# Fitting an antibody to a glutaredoxin family protein

The target is a glutaredoxin family protein from Bacillaceae. The site in question spans its Cys-Pro-Pro-Cys motif and neighbouring loops and helices, a mix of nonpolar side chains, charges and exposed backbone.

Target sequence: MKEQSIIVYSQPGCPPCSFVKELLSSQSLSFIEKDIKKDPAARKELIEKYKAMSTPVVLIGDQVLYSSDIGKLLEVIESSKKKDTY

The binder is an antibody Fv that starts as: VH: EVQLVQSGAEVKKPGESLKISCKGSGYSSDFDPIGWVRQMPGKGLEWMGIIFPDDGIIRYSPSFQGQVTISADKSITTAYLQWSSLKASDTAMYYCARLHLLPGKDSKKPWGQGTLVTVSS VL: DIVMTQTPLSSPVTLGQPASISCRSSQSFDSLFGFIGFSWLQQRPGQPPRLLIYKASNPASGVPDRFSGSGAGTDFTLKISRVEAEDVGVYYCMQSVFFPTTFGGGTKVEIK

This is the structural model for those sequences.
Amino acid sequence: MKEQSIIVYSQPGCPPCSFVKELLSSQSLSFIEKDIKKDPAARKELIEKYKAMSTPVVLIGDQVLYSSDIGKLLEVIESSKKKDTY
Amino acid sequence: EVQLVQSGAEVKKPGESLKISCKGSGYSSDFDPIGWVRQMPGKGLEWMGIIFPDDGIIRYSPSFQGQVTISADKSITTAYLQWSSLKASDTAMYYCARLHLLPGKDSKKPWGQGTLVTVSS
Amino acid sequence: DIVMTQTPLSSPVTLGQPASISCRSSQSFDSLFGFIGFSWLQQRPGQPPRLLIYKASNPASGVPDRFSGSGAGTDFTLKISRVEAEDVGVYYCMQSVFFPTTFGGGTKVEIK
Repeated sequence: MKEQSIIVYSQPGCPPCSFVKELLSSQSLSFIEKDIKKDPAARKELIEKYKAMSTPVVLIGDQVLYSSDIGKLLEVIESSKKKDTY
Repeated sequence: EVQLVQSGAEVKKPGESLKISCKGSGYSSDFDPIGWVRQMPGKGLEWMGIIFPDDGIIRYSPSFQGQVTISADKSITTAYLQWSSLKASDTAMYYCARLHLLPGKDSKKPWGQGTLVTVSS
Repeated sequence: DIVMTQTPLSSPVTLGQPASISCRSSQSFDSLFGFIGFSWLQQRPGQPPRLLIYKASNPASGVPDRFSGSGAGTDFTLKISRVEAEDVGVYYCMQSVFFPTTFGGGTKVEIK
């Protein structure tokens, strides 16, 4: 299936969440979406484990990107691609 | 439209216990997270903690950890703030405020009207 | 904790003149979608706080257009283009991006 696990915590009506999903798709990267409105366990993970105050939260490789970090997403993707092409 | 109504003013002596309430109304779905804010006389706003009632999670600001207890009753959409032993320094106005995990979604973030707690010997 | 530093502490203003309030955060809130989680609150005398500006620059419902907000990096500004008597009160910046939520120390706007 997919070598790298990318997880996006999202919810409906969240433009930054949509941007993240579209950017990942444009880079041909598969991801698992966890919708915190539909998935109580995902919502609990977001609040308790990642101590987040908002969506999106992106897990990519060993990194956790919070909504304030989304500007770094392209840089992180490029680092992942270089690793994968080795 | 969601409204937050707090319990009435309290006059207490040091050492007494107290539990004040914040009842929400007009919810369309979830019981949103409720934060508690202290405002000491003539001072600014201080965040005390937040409860996520649907998730059973409570997070306290470090300076209030162990000083108060935050709780909620989902069946009546009510959050609580309580002291086991009041001090004169607890004299303040206490507000509850509704939060949302979708930042920028709410153009309104309702605040309760406040509960004045006076603790004097 | 994120420190929010407001200046000035007091802003006495002649009626009809502008007022400008600054807030500096100890961390950046920049995102591709504006300054999510940064707000300005107004507290009129004897009243609870009310939301004035959200996402640094978006006025809340019912807020007059004389109020405007802007931000860059860690620096945020609330402006009142022409202060009216009803604008007297204390203004707070607030962030809810990082736990715990934190407030600026407040700026008192008063008519001189």

Every structure and binding outcome here is a computational prediction, and none comes from an experiment. Numbering runs sequentially along each chain rather than by an antibody scheme. Binder residues carry VH or VL, and all others belong to the target. Each round edits the incumbent, the best design so far.

## CDR-L1 and the VH loops

Does VL Phe33Leu give better predicted affinity than the starting design has? No, poorer. This CDR-L1 edit trades an aromatic ring for a smaller, branched side chain. Neither design can be placed reliably on the target, so contacts cannot explain the loss.

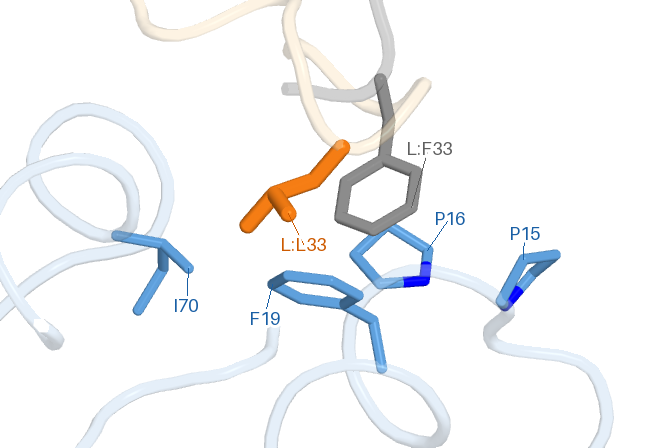
VL Phe33Leu is shown with the old side chain in gray, the new one in orange and target Pro15, Pro16, Phe19 and Ile70 in blue. Only one of the repeated predictions is pictured each time, with dashes for its possible hydrogen bonds; the text goes by what most predictions agree on, which may be fewer bonds.

Is VL Phe33Val bad news for binding? Yes, predicted binding suffers. Valine is smaller still, and the pose remains uncertain. With leucine also falling short, a reasonable inference is that this position benefits from the ring's size or flatness.

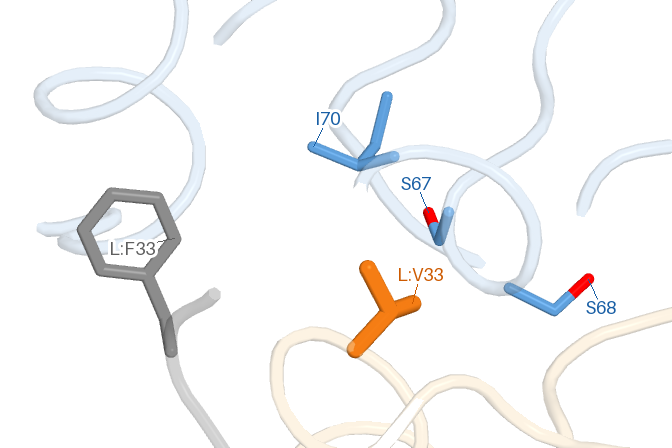
VL Phe33Val is shown near target Ser67, Ser68 and Ile70, with the old binder laid onto the new pose.

Does the VH His100Tyr variant bind less well than the incumbent? Yes, it is predicted to. Tyrosine puts a larger ring into CDR-H3, but without a dependable pose for either version, the cause stays open.

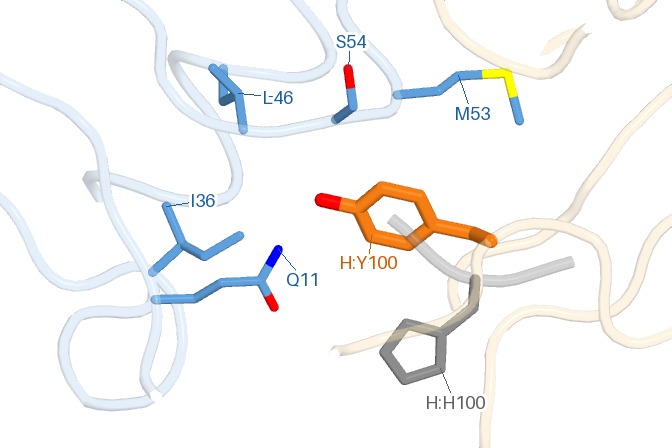
VH His100Tyr appears with target Gln11, Ile36, Leu46, Met53 and Ser54.

Does VH Leu101Phe improve on the incumbent's affinity? No, computed affinity is poorer. This CDR-H3 position stays hydrophobic while becoming bulkier, and the binder's placement is too uncertain to reveal whether crowding is responsible.

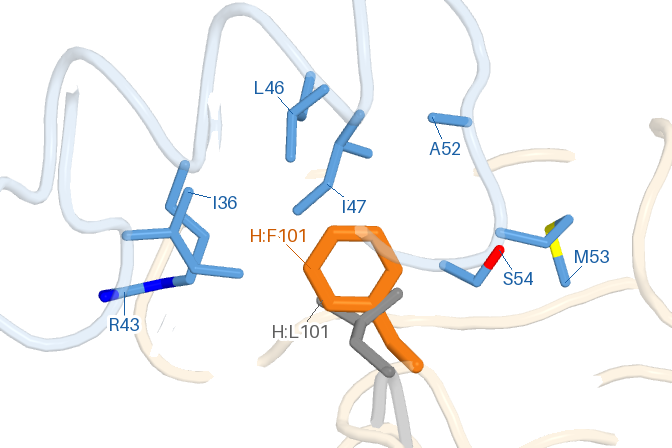
VH Leu101Phe is drawn among target residues including Ile36, Arg43, Ile47 and Met53.

Is VH Pro33Gln bad news for binding? No, the prediction is about neutral, and the incumbent stays. Glutamine replaces a rigid ring in CDR-H1 with a flexible polar chain, yet no trustworthy pose emerges.

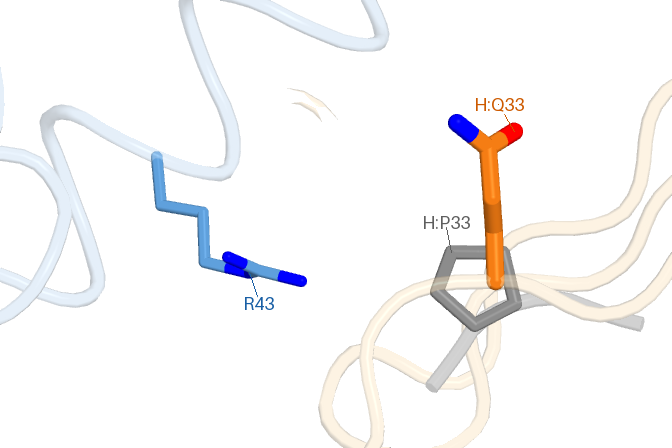
VH Pro33Gln is shown with target Arg43.

Does the variant with VH Ile57Arg and VL Phe33Leu bind less well than the incumbent? Yes, modelled binding is weaker. There are no reliable contacts to compare. The VL edit already loses on its own, so the effect of the new positive charge in CDR-H2 is unclear.

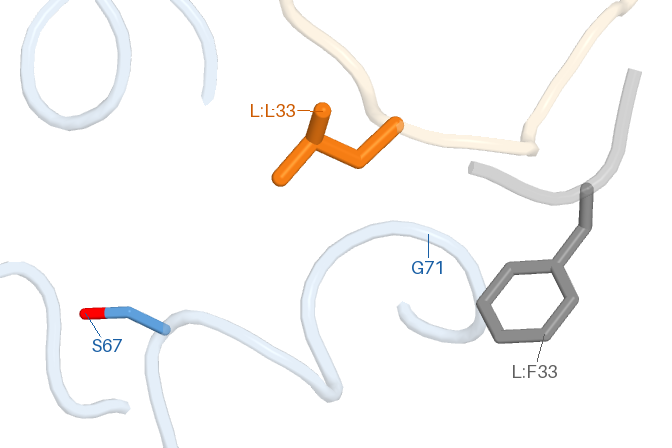
VL Phe33Leu appears near target Ser67 and Gly71, with the old binder superimposed on the new pose.

Does VH Leu101Ala give better affinity than the incumbent has? No, predicted affinity falls. Alanine removes most of the side chain, and the pose is again unresolved. Since phenylalanine loses too, leucine's intermediate size may suit this position.

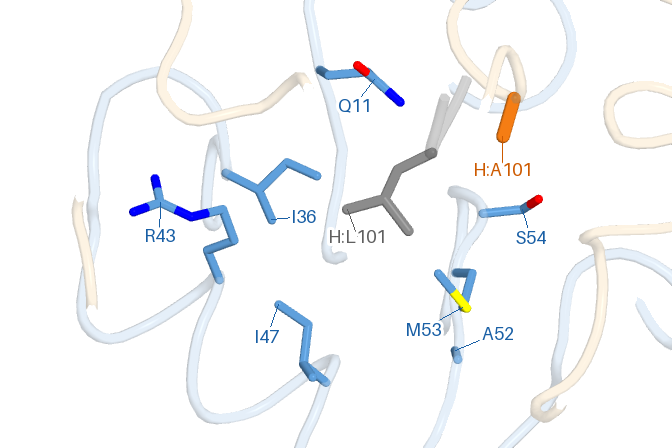
VH Leu101Ala is drawn with target residues including Gln11, Ile36, Ile47 and Met53.

Are VH Asp55Asn and VL Leu32Arg together bad news? Yes, computed binding suffers. One removes a negative charge from CDR-H2, while the other puts a positive charge in place of a hydrophobic CDR-L1 residue. The geometry is uncertain, and neither edit can be blamed individually.

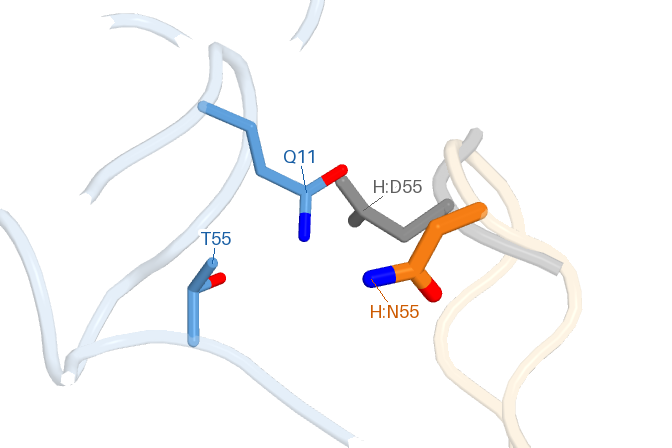
VH Asp55Asn is shown with target Gln11 and Thr55, with the old binder overlaid on the new pose.

Does pairing VH Pro33Asp with VL Phe33Val weaken binding? Yes, in the prediction it does. The valine is unfavorable alone and could account for the loss, but no settled pose shows what the aspartate does. The starting design remains the incumbent.

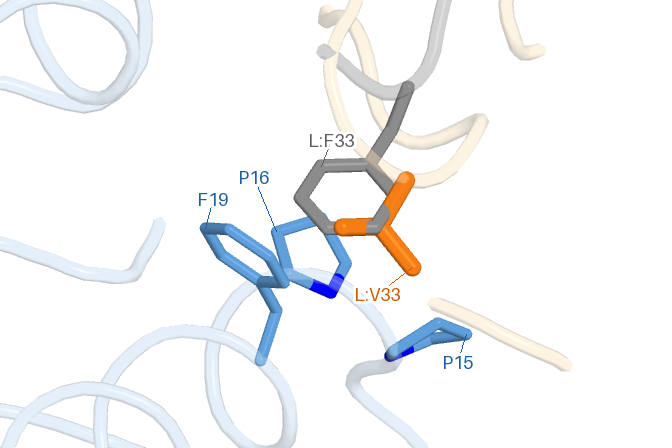
VL Phe33Val appears with target Pro15, Pro16 and Phe19.

## CDR-H3 and the cysteine loop

Does VH Leu102Asn give better affinity than the incumbent has? Yes, predicted affinity is far better, and this variant becomes the incumbent. Where the leucine version has no reliable placement, this one has a defined pose. The asparagine rests against target Gln11 and Cys14 and hydrogen bonds to the backbone of Pro12 and Gly13.

An exposed loop backbone offers polar partners that an amide can use and a leucine side chain cannot. That match probably helps fix CDR-H3 on the target.

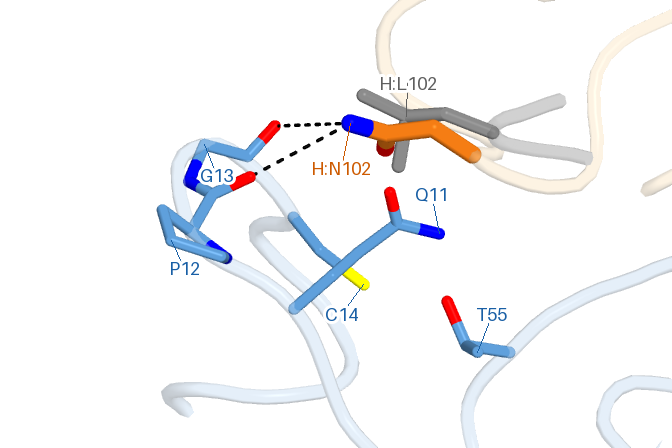
VH Leu102Asn is shown with target Gln11, Pro12, Gly13, Cys14 and Thr55.

## CDR-H1, target Met53 and the basic residues

Is VH Pro33Leu bad news for binding? No, good news: predicted binding rises, and the edit is carried forward. Proline makes no consistent target contact, whereas leucine lies against Met53. Elsewhere, VH Asp32 gains salt bridges with target Lys37 and Arg43, and VL Phe33 gains contact with target Pro15.

Leucine is a natural partner for methionine's nonpolar side chain, and it may help the wider interface settle. The neutral glutamine result suggests that removing proline is not enough, although that round precedes VH Leu102Asn and is an imperfect comparison.

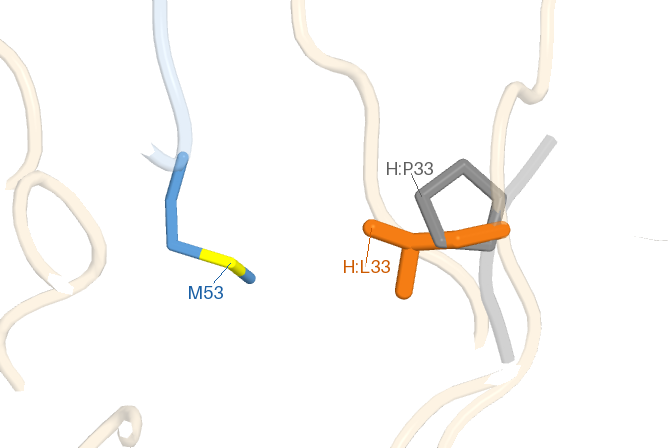
VH Pro33Leu is drawn beside target Met53.

Does the VH Asp32Trp variant bind less well than the incumbent? No, it is predicted to bind about as well, and the incumbent stays. The salt bridges to target Lys37 and Arg43 disappear, and tryptophan finds no lasting contact of its own. VH Phe31 and VH Phe52 gain packing against Arg43, while VH Ile57 loses its hold on Ile47 and Glu48. The gains may offset the losses, or these salt bridges may contribute little.

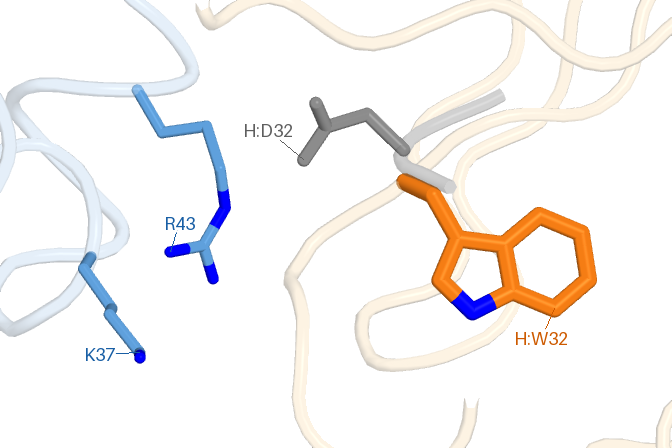
VH Asp32Trp appears with target Lys37 and Arg43.

## CDR-H3 and the VL loops

Do VH Gly104Ser and VL Phe98Met together improve on the incumbent's affinity? Yes, computed affinity is better, and both are kept. In CDR-H3, glycine only grazes target Pro15, whereas serine hydrogen bonds to the backbone of Gly13. In CDR-L3, methionine sits against target Tyr66, as phenylalanine does. The salt bridge from VH Asp32 to Arg43 is lost.

The new hydrogen bond is a tempting explanation, but flexible methionine might also fit the tyrosine better. Neither edit is tested alone, so the credit belongs to the pair.

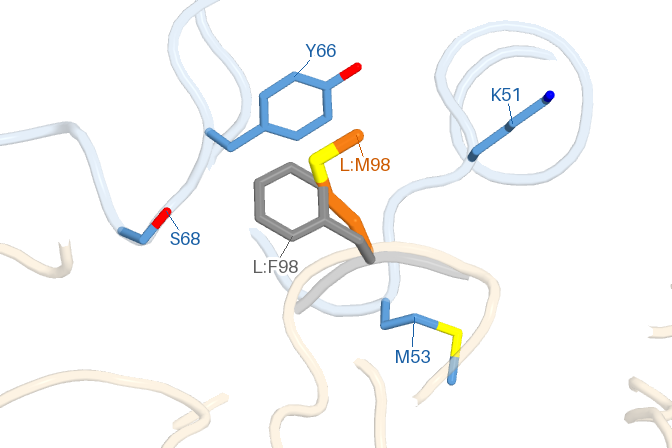
VL Phe98Met is shown with target Lys51, Met53, Tyr66 and Ser68.

Are VH Pro103Tyr and VL Asp30Val bad news for binding? Yes, predicted binding suffers badly, and the pair is dropped. The proline nestles against target Cys14, Pro16 and Thr55, while tyrosine contacts Pro15 and Pro16. The aspartate makes a backbone-to-backbone hydrogen bond with target Ser68, rests on Asp69 and hydrogen bonds to the backbone of Asp69, Ile70 and Gly71. Valine merely brushes Ser68.

Backbone NH groups at the start of a helix suit a carboxylate, and valine's side chain cannot accept their hydrogen bonds. Losing that network is plausibly costly, though replacing the compact proline could matter as much.

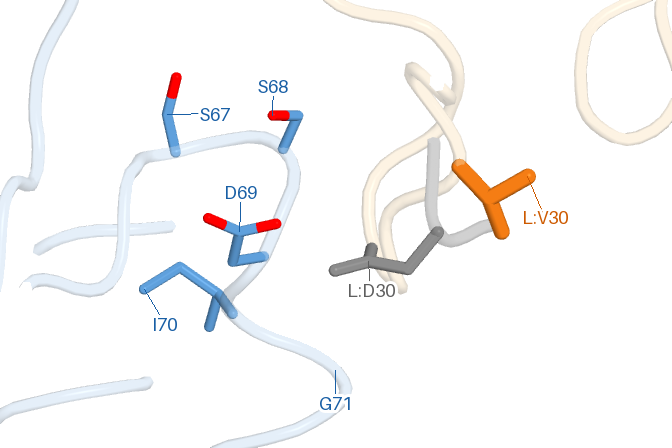
VL Asp30Val is drawn with target Ser67, Ser68, Asp69, Ile70 and Gly71.

Does the VL Ser96Leu variant bind less well than the incumbent? No, modelled binding is about the same, and the edit is not kept. Either side chain at this CDR-L3 position only skims target Met53 and Ser54. VH Asp32 regains its salt bridge with Arg43 and VL Thr101 gains contact with Met53, without evident benefit. The extra hydrophobic bulk apparently finds little to cover.

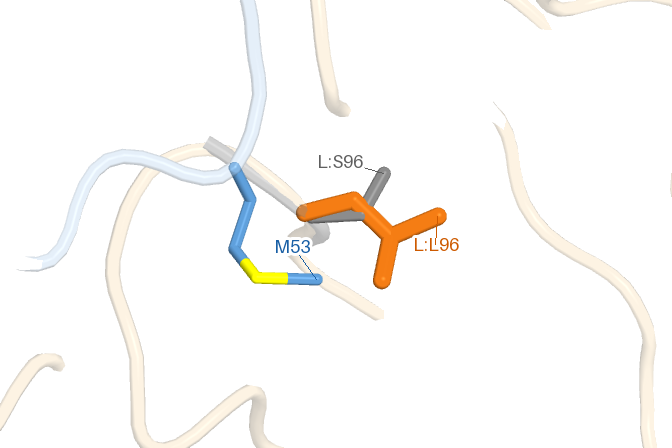
VL Ser96Leu appears beside target Met53.

## The interface as a whole

The best design carries VH Pro33Leu, VH Leu102Asn, VH Gly104Ser and VL Phe98Met. It is predicted to bind far better than the start, and its interface is modelled with confidence.

Its sequence is: VH: EVQLVQSGAEVKKPGESLKISCKGSGYSSDFDLIGWVRQMPGKGLEWMGIIFPDDGIIRYSPSFQGQVTISADKSITTAYLQWSSLKASDTAMYYCARLHLNPSKDSKKPWGQGTLVTVSS VL: DIVMTQTPLSSPVTLGQPASISCRSSQSFDSLFGFIGFSWLQQRPGQPPRLLIYKASNPASGVPDRFSGSGAGTDFTLKISRVEAEDVGVYYCMQSVMFPTTFGGGTKVEIK

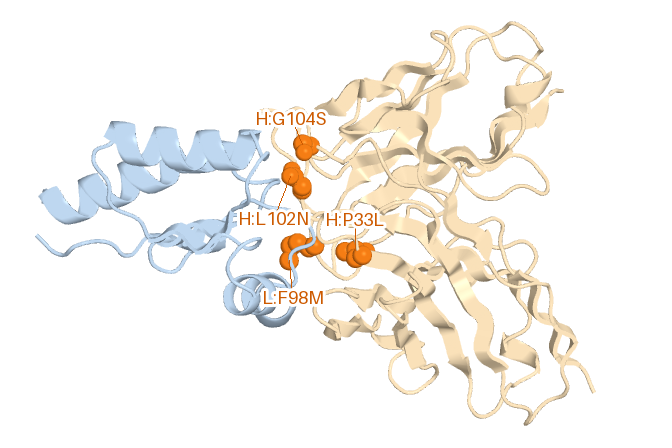
The final complex shows the target in pale blue and the binder in pale orange, with side chains that differ from the start as orange spheres.

The predictions favor small polar side chains where the target exposes backbone. The clearest case is VH Asn102 at target Pro12 and Gly13. VH Ser104 at the same loop and VL Asp30 at target Asp69 to Gly71 fit the pattern, though their evidence comes from paired edits.

Around these anchors, they favor nonpolar side chains of suitable size. VH Leu33 and VH Leu101 cover target Met53, with the latter also reaching Ile36. The ring of VL Phe33 meets target Pro15, Pro16 and Phe19, compact VH Pro103 sits against Cys14, and VL Met98 lies on Tyr66.

The predictions argue against shrinking VL Phe33 to leucine or valine, swapping VH Leu101 for alanine or phenylalanine, and replacing VH Pro103 and VL Asp30 together. They also suggest caution with edits that make the binder more positive, although these lose only in pairs. In the final model, VH Asp55 forms a salt bridge with target Arg43, VH Ile57 lies along Lys44, Ile47 and Glu48, and VL Leu32 covers Phe19 and Ile70, so an acid at the first and hydrophobic residues at the others are the safer choices.